The target is an archaeal DUF371 domain-containing protein: MEFVIHAKGHENVRALHKTTLEITKETYLTPRGDCIIGVSADKSMQDFPEEFKEKIRKSKRIIVEIEVEGIKDVVIGRGDERLILSHPTDIVIRKSDFICPRTLMIKANKGAKDINREIVEKLKNGANLTFRIIVE

The starting nanobody, numbered sequentially along its chain: QVQLQESGGGLVQPGGSLRLSCAASGSTFVPRSMGWYRQVPGKERELVATISFRGRESFADSARGRFTISRGNAKNTVYLQMNNLKPEDTAVYYCWSVGYGDSNEDTWGQGTQVTVSS

Modelled complex:
Amino acid sequence: MEFVIHAKGHENVRALHKTTLEITKETYLTPRGDCIIGVSADKSMQDFPEEFKEKIRKSKRIIVEIEVEGIKDVVIGRGDERLILSHPTDIVIRKSDFICPRTLMIKANKGAKDINREIVEKLKNGANLTFRIIVE
Amino acid sequence: QVQLQESGGGLVQPGGSLRLSCAASGSTFVPRSMGWYRQVPGKERELVATISFRGRESFADSARGRFTISRGNAKNTVYLQMNNLKPEDTAVYYCWSVGYGDSNEDTWGQGTQVTVSS
Repeated sequence: MEFVIHAKGHENVRALHKTTLEITKETYLTPRGDCIIGVSADKSMQDFPEEFKEKIRKSKRIIVEIEVEGIKDVVIGRGDERLILSHPTDIVIRKSDFICPRTLMIKANKGAKDINREIVEKLKNGANLTFRIIVE
Repeated sequence: QVQLQESGGGLVQPGGSLRLSCAASGSTFVPRSMGWYRQVPGKERELVATISFRGRESFADSARGRFTISRGNAKNTVYLQMNNLKPEDTAVYYCWSVGYGDSNEDTWGQGTQVTVSS
């Protein structure tokens, strides 16, 4: 089962946050938002079908494919029964096990700093981003 | 470290109004977004309303049309005006905020009880 979100880069994308990776429906970004790789997302977790939310919560393996202009990077993490999955704008991937309304998945193998720097450079130039969530 | 302090909770009759306030404190805190969640015992904490730094508002369906959300000029305070309150609105209301930080973690207030008695 998968869910696809389209977002955009921004000149202030830095992608230097060590433990989280984030996309948001908000249109603005300052250099302080170093976890954020995509803005102007077309959907949030409020748009997840309830069946999809249940699969996320029960999954031991969630795959997020990040694609920018034909270049892919992959982040792997897990769900948790405590995930809320309802935040109206923000989606956060966490290397830690911290759960809040913005958390999509925990114990991920990558934060923003770990994303392919070629992708990050394209995002700094405003490239479109595909954020594909795959739950097996 | 940031701290969130709620005020304005209490007991009100159905149809009444309450105004919740939340102040964020910290020497350099600038929130990206602030808002309110609520929790009935035994249930999940649920969104009530949020407002972003640039004023994007989001409401749960149960709040839309009855509640309004605003921020103070300094952006460190958020208000929730709750009108036409119903017994179903009885819950602990938590101020919520996200800012910039090494962990990218949300911050919660201690909660304020709102009770709508019939």

Every structure and binding outcome here comes from computation rather than measurement.

## Variant 1

Q: Is Arg56Tyr with Gly101Tyr a gain-of-affinity change?

A: No, it sharply reduces predicted affinity. In the parent, binder Arg56 forms a salt bridge with target Glu26, and Gly101 grazes target His17. Losing the charge or crowding the loop could be responsible, but the variant cannot be placed reliably.

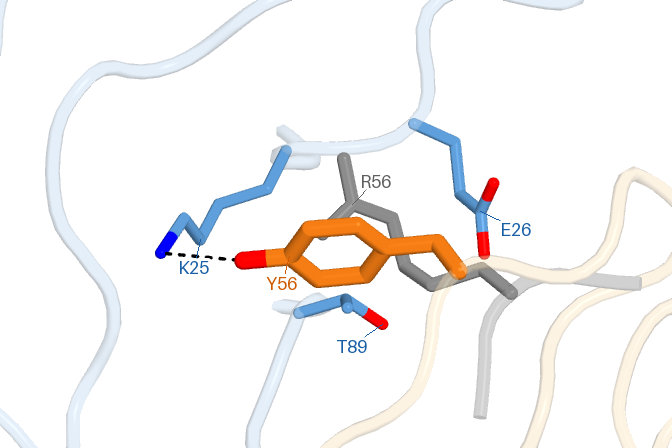
Arg56Tyr near target Lys25, Glu26 and Thr89, with the old side chain gray, the new one orange and target residues blue. The close-ups each come from a single predicted structure, whose polar contacts are dashed; a bond that most other predictions lack is treated as absent in the text.

## Variant 2

Q: In which direction do Trp96Tyr and Asn104Leu push binding?

A: Steeply downward, by prediction. In CDR3, Asn104 hydrogen-bonds to target Thr20, Glu22 and Arg102. Leucine's side chain cannot do this and finds no lasting contact. Tyr96 rests on target Pro101, whereas tryptophan lies against target His87 and Arg102. Either change may contribute.

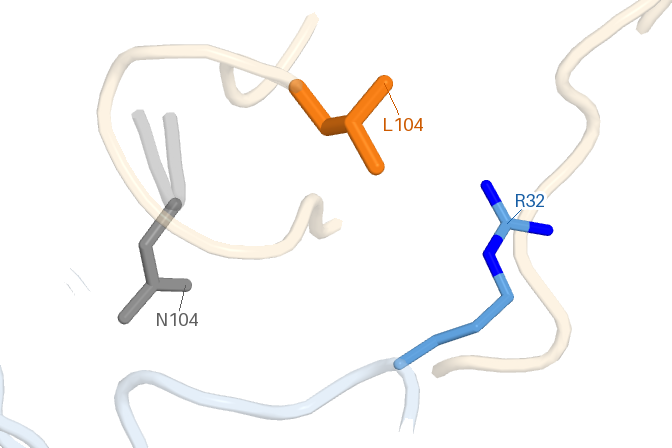
Asn104Leu with target Arg32, the parent overlaid on the new pose.

## Variant 3

Q: Are Arg54Phe, Ser103Tyr and Glu105Tyr tolerated without loss of affinity?

A: No, much predicted affinity is lost. Binder positions 54 and 105 still meet target Tyr28 and Phe98, respectively. However, position 103 loses its backbone hydrogen bond to target Arg94, and its neighbors lose bonds to target His17 and Thr20, suggesting a disturbed CDR3.

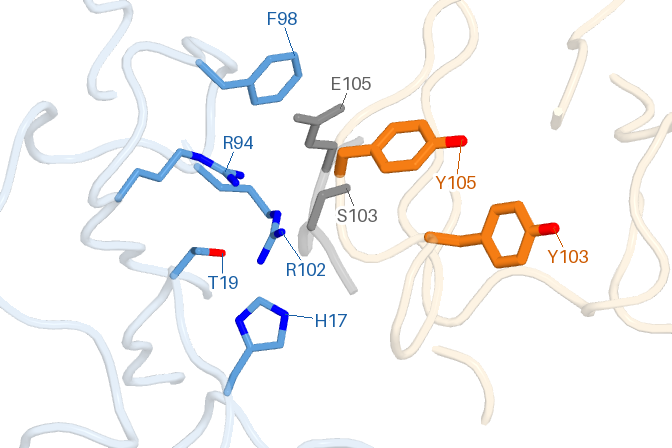
Glu105Tyr and Ser103Tyr near target His17, Arg94 and Phe98.

## Variant 4

Q: Should Gly99Ser with Gly101Gln be considered a gain-of-binding variant?

A: Yes, it gains predicted binding and becomes the parent. Neither new CDR3 residue holds a steady target contact, so contacts do not explain the gain. Replacing flexible glycines may stiffen the loop.

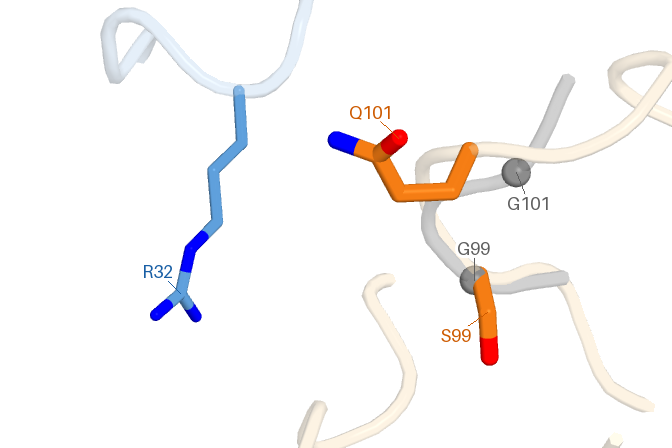
Gly101Gln and Gly99Ser with target Arg32.

## Variant 5

Q: What's the binding outcome of Arg56Lys with Ser103Pro?

A: A large predicted reduction. The parent's Arg56 pairs with target Glu26, and its Ser103 makes a backbone hydrogen bond to target Arg94. Lysine keeps the charge with less reach, while proline restricts the backbone. Without a dependable pose, the cause stays open.

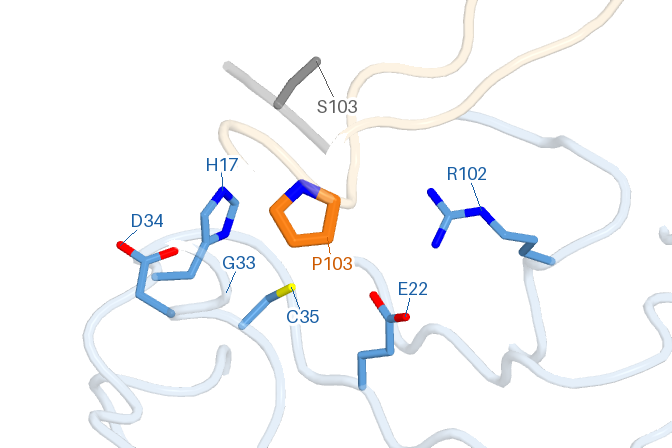
Ser103Pro laid onto the parent's pose, near target His17, Cys35 and Arg102.

## Variant 6

Q: Is Ser58Tyr with Ser103Pro a gain-of-affinity change?

A: No, modelled affinity falls steeply. In CDR2, Tyr58 keeps serine's contact with target Pro88, reaches Thr89 and hydrogen-bonds to Glu26. Pro103 retains the backbone bond to target Arg94 and nestles against His17 and Cys35. Losses elsewhere may outweigh these additions: binder Ser52 and Arg56 give up contacts with target Glu26, and Asp102 its bond to target His17.

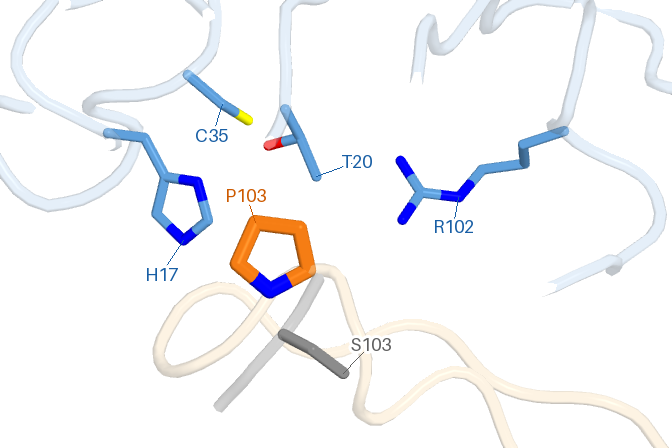
Ser103Pro near target His17, Thr20 and Cys35, the parent overlaid on the new pose.

## Variant 7

Q: In which direction do Ser52Asn and Asp102Arg push binding?

A: Far downward in the prediction. Asn52 preserves serine's hydrogen bond to target Glu26. Binder position 102 trades a backbone bond to target His17 for a place against target Arg32, where like charges may repel. The pose shifts, and the binder's own Arg32 loses its salt bridges to target Glu22 and Asp90.

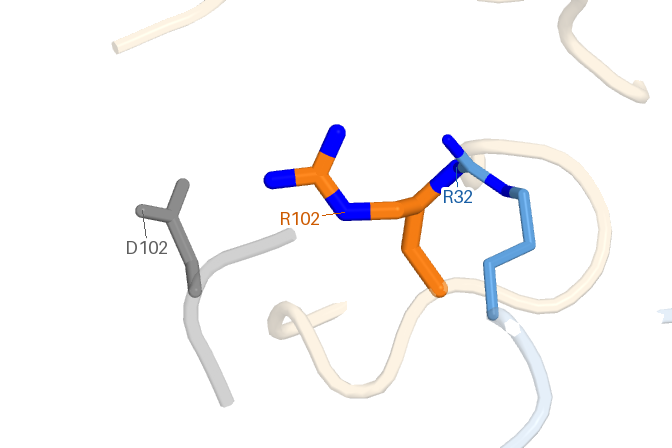
Asp102Arg beside target Arg32, the parent overlaid on the new pose.

## Variant 8

Q: Are Phe53Met and Asn104Gln tolerated without loss of affinity?

A: No, computed affinity drops heavily. Methionine removes the binder ring lying against target Tyr28, and glutamine lengthens a side chain bonded to target Thr20, Glu22 and Arg102. Either could spoil the fit, but no trustworthy pose emerges to show how.

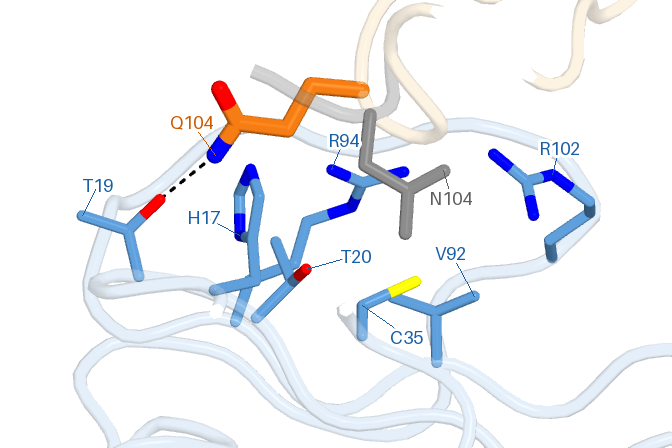
Asn104Gln near target Thr20, Arg94 and Arg102.

## Variant 9

Q: Should Pro31Leu with Ser58Tyr and Ser103Pro be considered a gain-of-binding variant?

A: Yes, it gains modelled binding and is the new parent. Tyr58 again meets target Glu26, Pro88 and Thr89, while Pro103 fits against target His17, Thr20 and Cys35. The pose shifts: binder Arg32 loses its salt bridges but escapes the like charge of target Arg102, and framework Leu47 reaches target Gln46.

Only Pro31Leu separates this from variant 6, so it makes the difference in this setting. Yet this CDR1 leucine merely brushes target Arg32, where proline has no steady contact. Its effect is probably indirect, perhaps through a freer backbone.

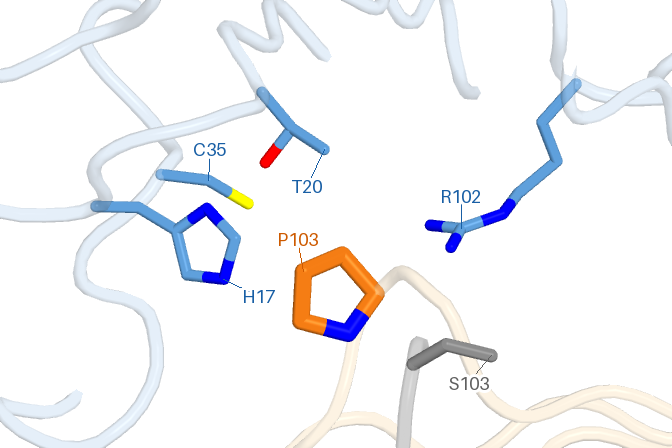
Ser103Pro with target His17, Thr20, Cys35 and Arg102, the parent overlaid on the new pose.

## Variant 10

Q: What's the binding outcome of Ser52Asn with Glu105Asp?

A: A predicted improvement, and both changes carry forward. The parent's Ser52 now only skims target Glu26 and Tyr28, whereas the longer asparagine hydrogen-bonds to Glu26. Binder position 105 has no stable contact before or after. Framework Tyr37 and Leu47 also gain bonds to target Ser86, so the benefit may be spread out.

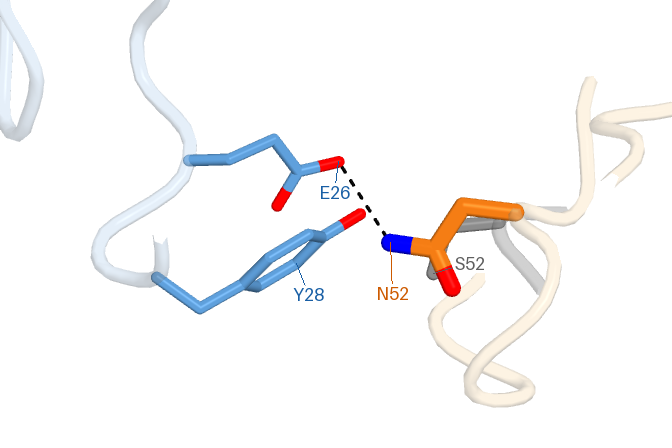
Ser52Asn beside target Glu26 and Tyr28.

## Variant 11

Q: Is Tyr58Phe with Val98Leu a gain-of-affinity change?

A: No, it reduces expected affinity. Phe58 still lies against target Glu26, Pro88 and Thr89 but lacks the hydroxyl that bonds to Glu26. Leu98 presses more fully on target Arg102 than valine does, and binder Arg56 gains a salt bridge to target Glu26. The missing hydroxyl or the extra bulk at 98 may be the cost.

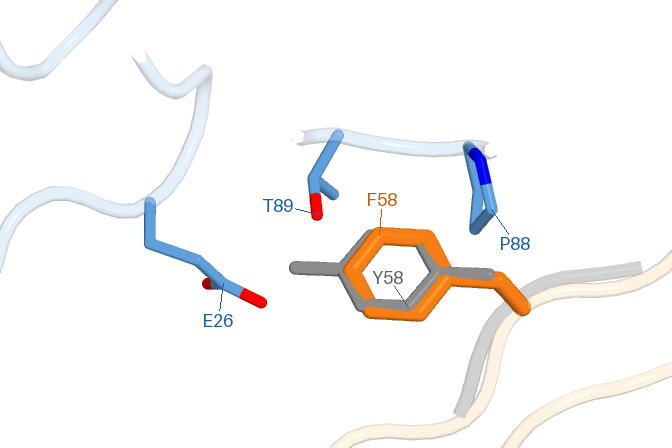
Tyr58Phe beside target Glu26, Pro88 and Thr89.

## Variant 12

Q: In which direction do Phe53Tyr and Asn104Gln push binding?

A: Sharply downward, as computed. Either ring at binder position 53 rests on target Tyr28. Gln104, however, bonds to target Thr19 instead of Arg94, and binder Trp96 loses contact with target Cys100. The longer amide seems the likelier cause, though it is not tested alone.

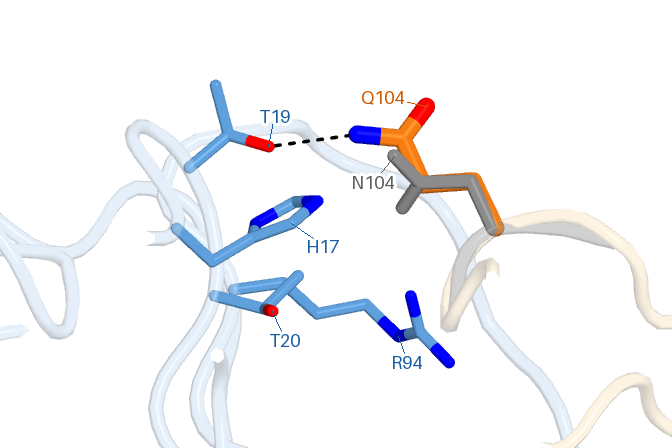
Asn104Gln near target Thr19 and Arg94.

## Variant 13

Q: Are Tyr58Gly, Pro103Tyr and Asp106Glu tolerated without loss of affinity?

A: No, the predicted loss is large. Glycine removes the ring covering target Pro88 and Thr89. Tyrosine replaces a compact proline seated against target His17, Thr20 and Cys35, and glutamate extends a residue touching target Phe98 and Cys100. Any could hurt, and the variant's placement is too uncertain to say which.

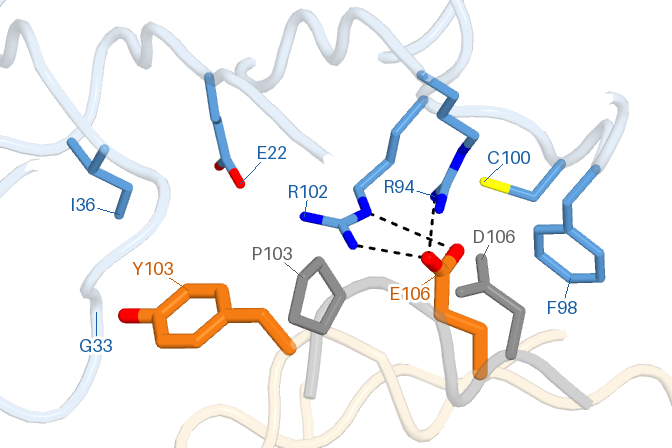
Pro103Tyr and Asp106Glu near target Arg94, Phe98, Cys100 and Arg102.

## Variant 14

Q: Should Val98Ala with Asp102Arg be considered a gain-of-binding variant?

A: Yes, it gains predicted binding and replaces the parent. Ala98, like valine, only grazes target Arg102. Binder position 102, without a steady partner in the parent, now makes a backbone hydrogen bond to that same arginine. Binder Leu31, Tyr37 and Glu44 pick up target Tyr28, Ile84 and Arg57, respectively, although Tyr37 releases target Ser86. Asp102Arg also appears in the unfavorable variant 7, so its effect may depend on the pose and its neighbors.

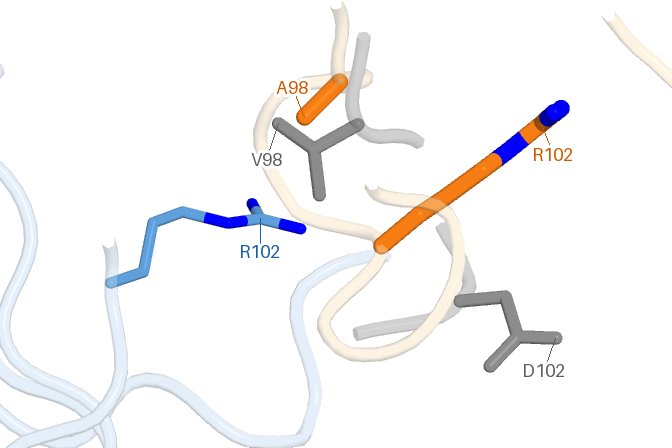
Asp102Arg and Val98Ala beside target Arg102.

## Variant 15

Q: What's the binding outcome of Tyr58Ile, Tyr100His and Pro103Trp?

A: A large reduction in modelled binding. In the parent, Tyr58 covers target Pro88 and Thr89, Tyr100 spans target Thr24, Glu26, Tyr28 and Ile36, and Pro103 sits against target His17, Thr20 and Cys35. Shrinking the tyrosines or enlarging the proline could disrupt this packing, but there is no credible pose to confirm it.

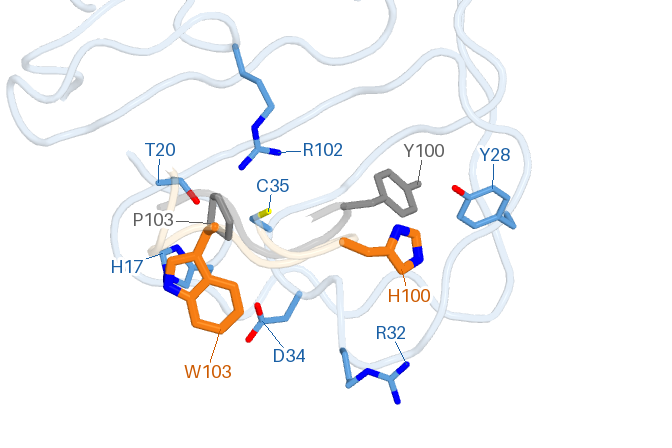
Pro103Trp and Tyr100His near target His17, Thr20, Tyr28 and Cys35.

## What this target wants

The best design is variant 14, predicted to bind far better than the start, with a confidently modelled interface. It carries Pro31Leu, Ser52Asn, Ser58Tyr, Val98Ala, Gly99Ser, Gly101Gln, Asp102Arg, Ser103Pro and Glu105Asp.

Its sequence is: QVQLQESGGGLVQPGGSLRLSCAASGSTFVLRSMGWYRQVPGKERELVATINFRGREYFADSARGRFTISRGNAKNTVYLQMNNLKPEDTAVYYCWSASYQRPNDDTWGQGTQVTVSS

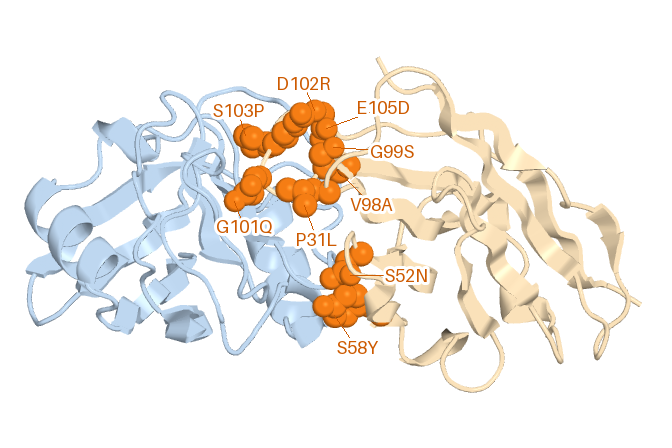
The final complex, with the target pale blue, the binder pale orange and side chains that differ from the start as orange spheres.

In CDR3, the predictions favor a broadly packed Tyr100, a compact Pro103 against target His17, Thr20 and Cys35, and the short amide of Asn104 bonded to target Arg94. Proline appears in an improved design only alongside binder Leu31. Acidic Asp105 and Asp106 complete the loop with salt bridges to target Arg102.

In CDR2, they favor a hydrogen-bond donor, Asn52, facing target Glu26, and aromatic rings at 53 and 58 against target Tyr28 and Pro88, respectively. The framework takes part too: Tyr37 and Trp108 cover target Ile84 and Pro101, Leu47 meets target Gln46 and Pro88, and Glu44 pairs with target Arg57.

The predictions discourage replacing binder Asn104, putting large aromatics at 103, or giving up Tyr58 once it is established. Each of these changes is tested only alongside others, so the warnings rest on recurring patterns rather than isolated effects.